The target was a GreA/GreB N-terminal domain-containing transcription elongation factor protein from Candidatus Daviesbacteria.

Target sequence: MDKLTQEKLKMWQGKLQKLEDEYKVIMLKRGEAIAMGDLSENAAFQMLDEDAGTYRVRIDEVKSIISKIEKGIK

Starting antibody Fv, numbered sequentially along each chain: VH: QVQLVQSGAEVKKPGSSVKVSCKASGYTFTDDAISWVRQAPGQGLEYLGYIDPEDGTANYNEKFKGRVTITADKSTSTAYMELSSLRSEDTAVYYCARSQLFDGLIIGLYVWGQGTMVTVSS VL: DVVMTQSPLSLPVTLGQPASISCRSSQSLLDSDGDNYLNWFQQRPGQSPRRLIYKGSNRVSGVPDRFSGSGSGTDFTLKISRVEAEDVGVYYCMQNLEVLLTFGQGTKLEIK

Every structure and effect described here came from computational prediction, not measurement.

The first variant paired VH D32N with VH Y110R, and predicted binding fell against the starting design. VH Asp32 had formed a salt bridge with target Arg58, while VH Tyr110 had packed against that arginine and hydrogen-bonded to it. The variant could not be placed reliably. Removing a negative charge and adding a positive one beside an arginine was a plausible cause.

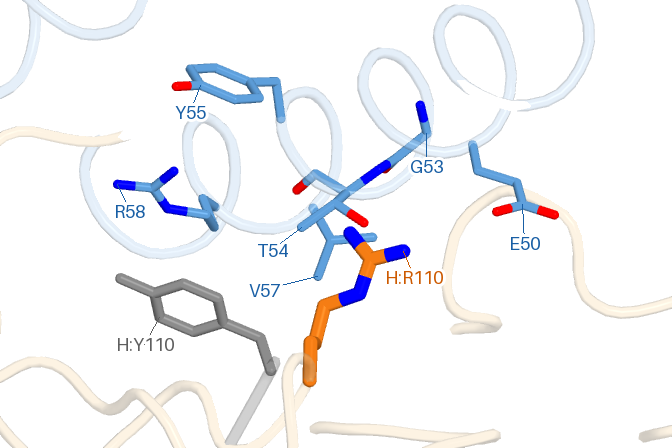
VH Y110R overlaid on the parent pose near target Thr54 and Arg58, with the old side chain gray, the new one orange and target residues blue. Each close-up shows one of several predicted models, with close polar atoms joined by dashes; some don't hold up in repeat predictions, and the text doesn't count them.

VH D31T with VL Y54F was unfavorable for predicted binding. Threonine could not replace the salt bridge from VH Asp31 to target Lys18, and phenylalanine lacked the hydroxyl of VL Tyr54, which had hydrogen-bonded to target Asp60. With no dependable pose, either loss might have mattered.

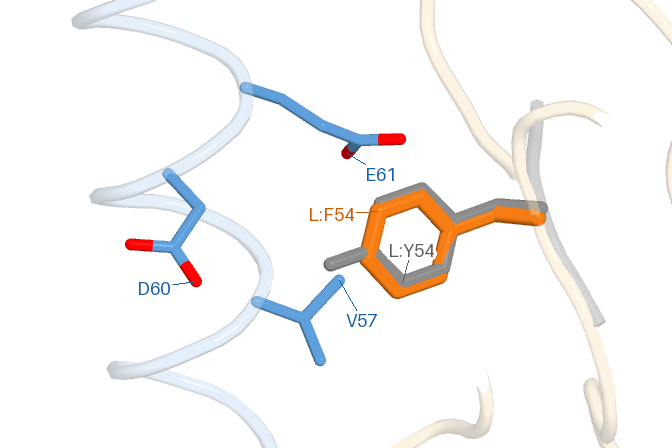
VL Y54F beside target Val57, Asp60 and Glu61.

After VH D32K and VH D103S, the antibody was expected to bind more loosely. The two aspartates had paired with target Arg58 and Lys8, respectively. The new lysine may also have repelled that arginine, though the pose was too uncertain to tell.

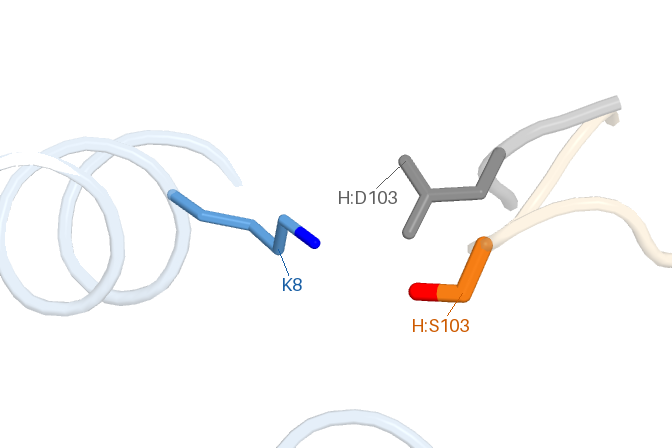
VH D103S overlaid on the parent pose near target Lys8.

VH Q100I with VH D103E sent predicted binding sharply up. VH Gln100 had only grazed the target, whereas isoleucine packed against target Trp12. VH Glu103 kept the salt bridge to target Lys8. The added hydrophobic contact was a likely explanation, although the changes were not tested separately. Both entered the parent sequence, the design on which subsequent variants were built.

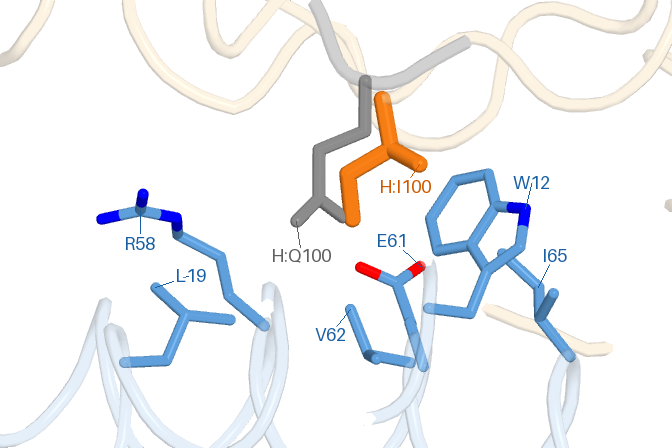
VH Q100I among target Trp12, Leu19, Arg58, Glu61, Val62 and Ile65.

The combination of VH Y110E and VL D33Q was predicted to hurt binding. VH Glu110 touched target Thr54 but gave up the tyrosine's contacts with target Arg58 and sat near the like charge of target Glu61. VL Gln33 still packed against the target but lost the salt bridges to its Lys68 and Lys71. Both changes appeared to worsen the charge match.

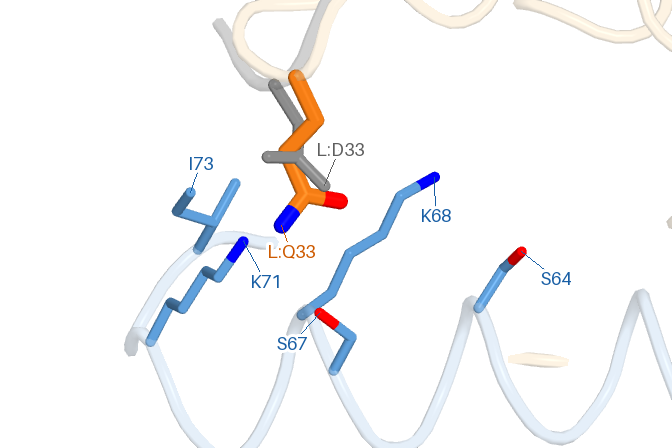
VL D33Q near target Lys68, Lys71 and Ile73.

With VH L101I, VL D31E and VL Y54W, the modelled antibody bound far more loosely. VH residue 101 remained at the fringe of target Trp12. VL Glu31 lost the salt bridge to target Lys68 despite keeping its charge, suggesting that length mattered. VL Trp54 lost the packing on target Val57 and the hydrogen bond to target Asp60, and the bridge from VL Asp33 to target Lys71 also disappeared.

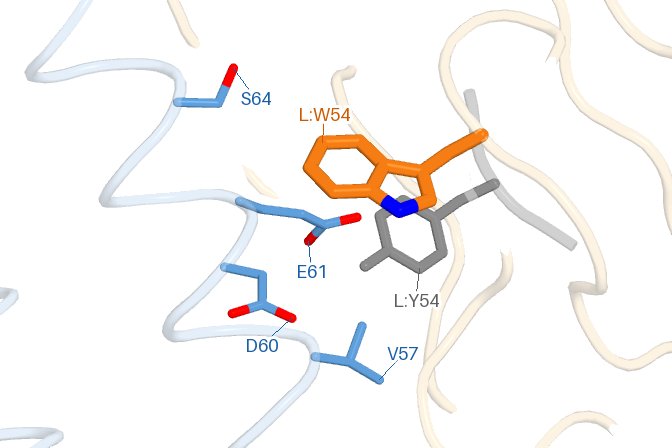
VL Y54W beside target Val57, Asp60, Glu61 and Ser64.

VH Y110F, VL L30V and VL V99T raised predicted binding over the parent sequence. VH Phe110 stayed against target Arg58 without the hydrogen bond, and VH Ile100 now packed on that arginine too. Neither VL position made lasting target contact before or after. That pointed toward the phenylalanine, though indirect VL effects remained possible. All three changes were carried forward.

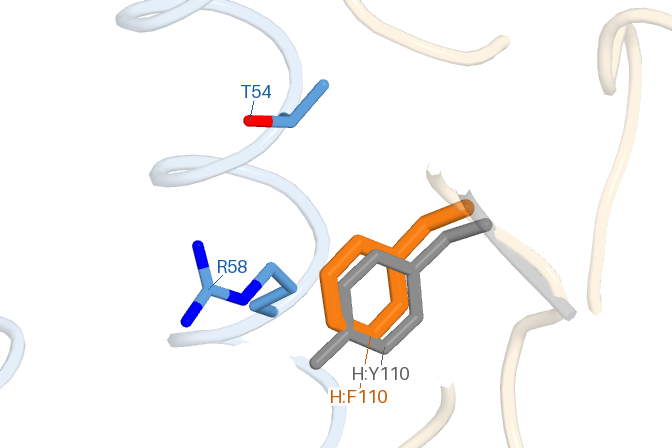
VH Y110F next to target Thr54 and Arg58.

Together, VH I100M, VH L109G and VL Y37E were strongly unfavorable for computed binding. VH Met100 left target Trp12 and lay along target Arg58, Glu61, Val62 and Ile65. VH Gly109 gained a backbone hydrogen bond to target Glu61, while VL residue 37 lost a faint contact with target Lys68. The new contacts apparently could not offset the losses, which included packing by VH Glu103, Ile107 and Phe110.

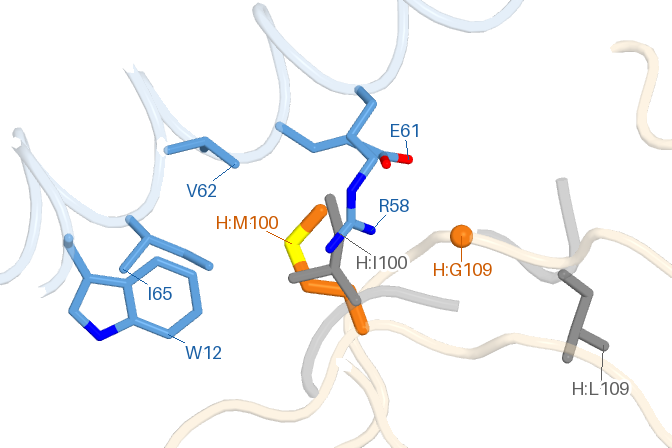
VH I100M and L109G with target Trp12, Arg58, Glu61, Val62 and Ile65.

After VL Y54I and VL S61W, much looser binding was predicted. VL Tyr54 had covered target Val57, Asp60 and Glu61, but isoleucine scarcely reached the last of these, and VL Lys55 lost its salt bridge to target Asp60. VL Trp61 touched target Gly53 but, unlike serine, not target Arg56. The broad tyrosine ring seemed hard to replace.

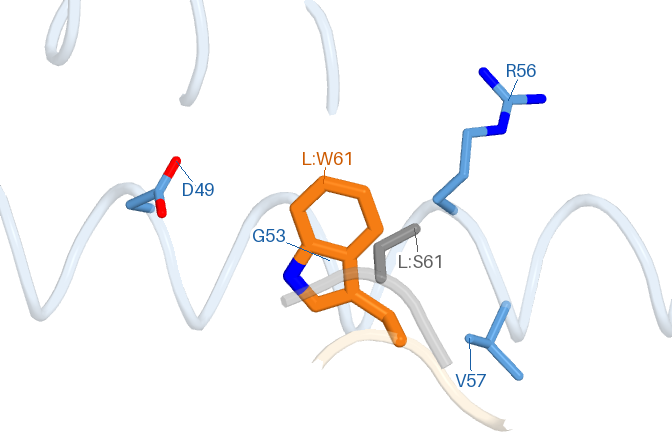
VL S61W near target Gly53, Arg56 and Val57.

VH I100L, VH I107V and VL S61G lowered predicted binding. Leucine, though the same size as isoleucine, shifted from target Trp12 and Arg58 to target Glu61 and Val62. The shorter VH Val107 lost target Ile65, and VL Gly61 hardly met the surface. The bridge from VH Asp32 to target Arg58 also broke. Side-chain shape seemed to matter beyond hydrophobicity alone.

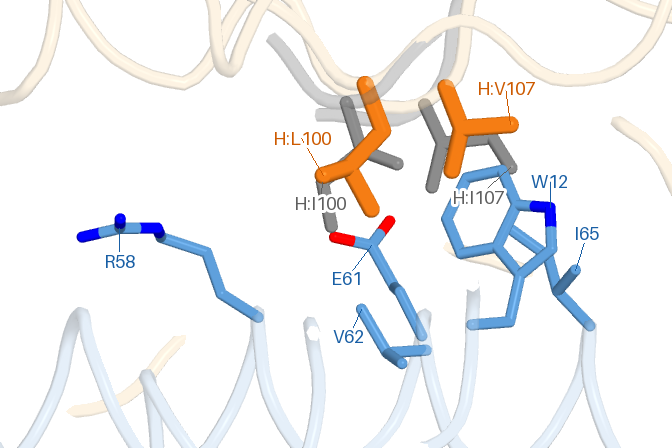
VH I100L and I107V among target Trp12, Arg58, Glu61, Val62 and Ile65.

The set VH D31Y, VH F110I and VL V60I was highly detrimental to modelled binding. VH Asp31 had paired with target Lys18, VH Phe110 had rested on target Arg58, and VL Val60 on target Val57. Losing the charge or the ring could have been costly, but no trustworthy pose emerged to explain the result.

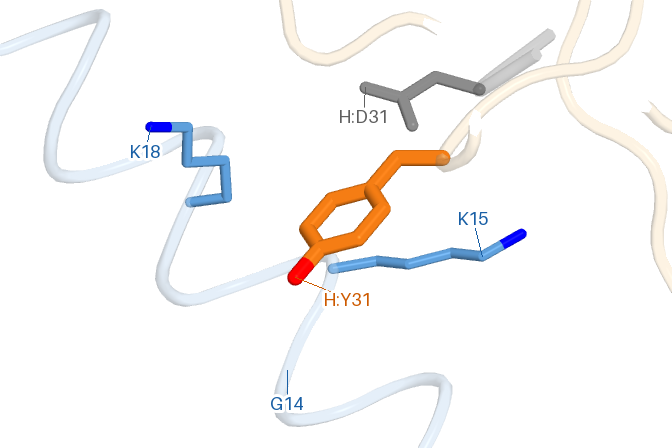
VH D31Y beside target Gly14, Lys15 and Lys18.

Following VH T28Y, VL K55L and VL S61N, the antibody was expected to bind far more weakly. VH Thr28 had hydrogen-bonded to target Lys18, and VL Ser61 had sat against target Gly53 and Arg56. Leucine could reproduce neither the salt bridge from VL Lys55 to target Asp60 nor its hydrogen bond to target Ser64. That was a possible cause, but the variant's placement was uncertain.

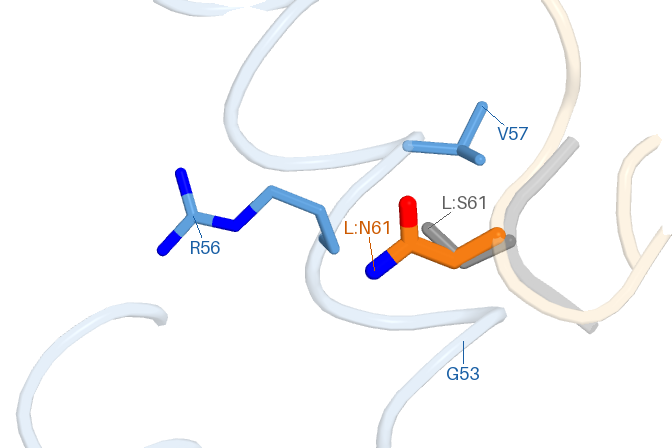
VL S61N near target Gly53, Arg56 and Val57.

VH I100Q and VH F110Y restored two starting residues, and predicted binding dropped steeply. Glutamine lost the packing on target Trp12 and only brushed target Arg58, while tyrosine regained its hydrogen bond to that arginine. Because VH Glu103 and both VL changes remained, the result supported the value of VH Ile100 and Phe110 as a pair.

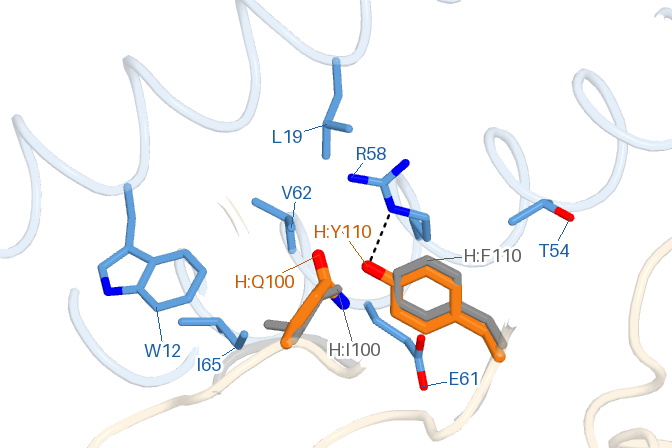
VH I100Q and F110Y with target Trp12, Thr54, Arg58 and Glu61.

VH F110Y with VL N96S was also very unfavorable for predicted binding. The tyrosine packed on target Thr54, Arg58 and Glu61 and hydrogen-bonded to the glutamate, while VH Glu103 lost its packing on target Lys8. VL residue 96 had no stable target contact in either form. These contacts did not readily explain so large a drop.

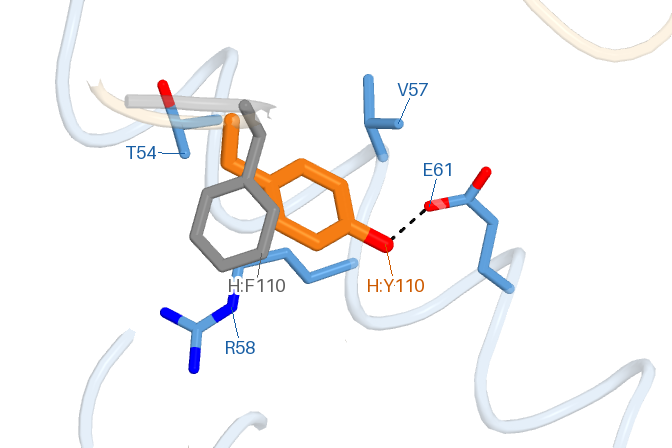
VH F110Y beside target Thr54, Val57, Arg58 and Glu61.

After VH F102W and VH I107N, computed binding was much looser. Tryptophan kept the phenylalanine's contacts with target Trp12, Ile65 and Ile69. Asparagine, however, only skimmed target Glu61 and Ile65, where isoleucine had packed, and VH Glu103 again lost packing on target Lys8. The polar asparagine was the likelier cause, though the larger ring might have contributed.

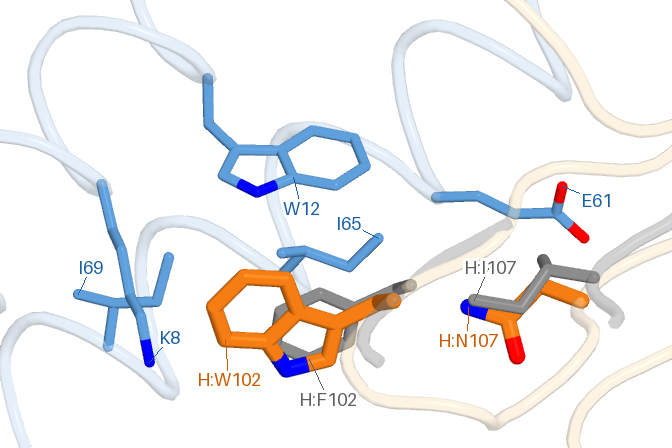
VH F102W and I107N among target Lys8, Trp12, Glu61, Ile65 and Ile69.

The best design overall carried VH Q100I, D103E and Y110F with VL L30V and V99T, and was predicted to bind far better than the start.

Final sequence: VH: QVQLVQSGAEVKKPGSSVKVSCKASGYTFTDDAISWVRQAPGQGLEYLGYIDPEDGTANYNEKFKGRVTITADKSTSTAYMELSSLRSEDTAVYYCARSILFEGLIIGLFVWGQGTMVTVSS VL: DVVMTQSPLSLPVTLGQPASISCRSSQSLVDSDGDNYLNWFQQRPGQSPRRLIYKGSNRVSGVPDRFSGSGSGTDFTLKISRVEAEDVGVYYCMQNLETLLTFGQGTKLEIK

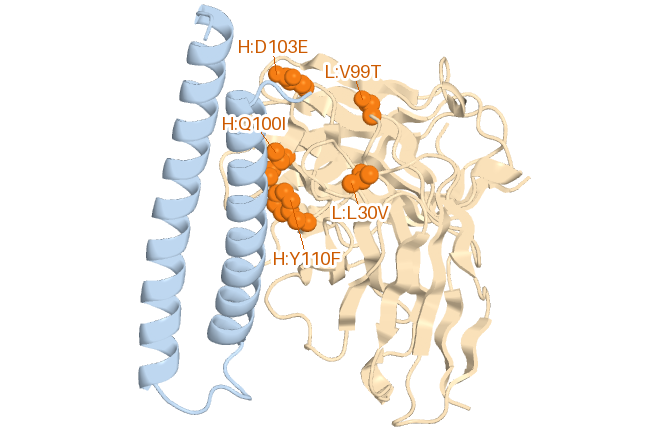
The final complex, with the target pale blue, the antibody pale orange and side chains that differ from the start as orange spheres.

So what did this target want? The predictions favored closely fitted hydrophobic side chains in the third VH binding loop: Ile100 against target Trp12 and Arg58, Phe102 against target Trp12, Ile65 and Ile69, Ile107 against target Glu61 and Ile65, and Phe110 against target Arg58.

Around these, they favored complementary charges. VH Asp31, Asp32 and Glu103 met target Lys18, Arg58 and Lys8, respectively, and VL Asp31, Asp33 and Asp35 gathered around target Lys68. VL Arg51 and Lys55 paired with target Glu61 and Asp60. Nearby, VL Tyr54 supplied both a ring and a hydrogen bond, and the small VL Ser61 fitted against target Gly53 and Arg56.

Since the changes always came in groups, individual preferences remained inferences. Still, the predictions argued against removing those charges, putting polar side chains at the hydrophobic positions, or assuming that a similar residue or an extra hydrogen bond would be harmless.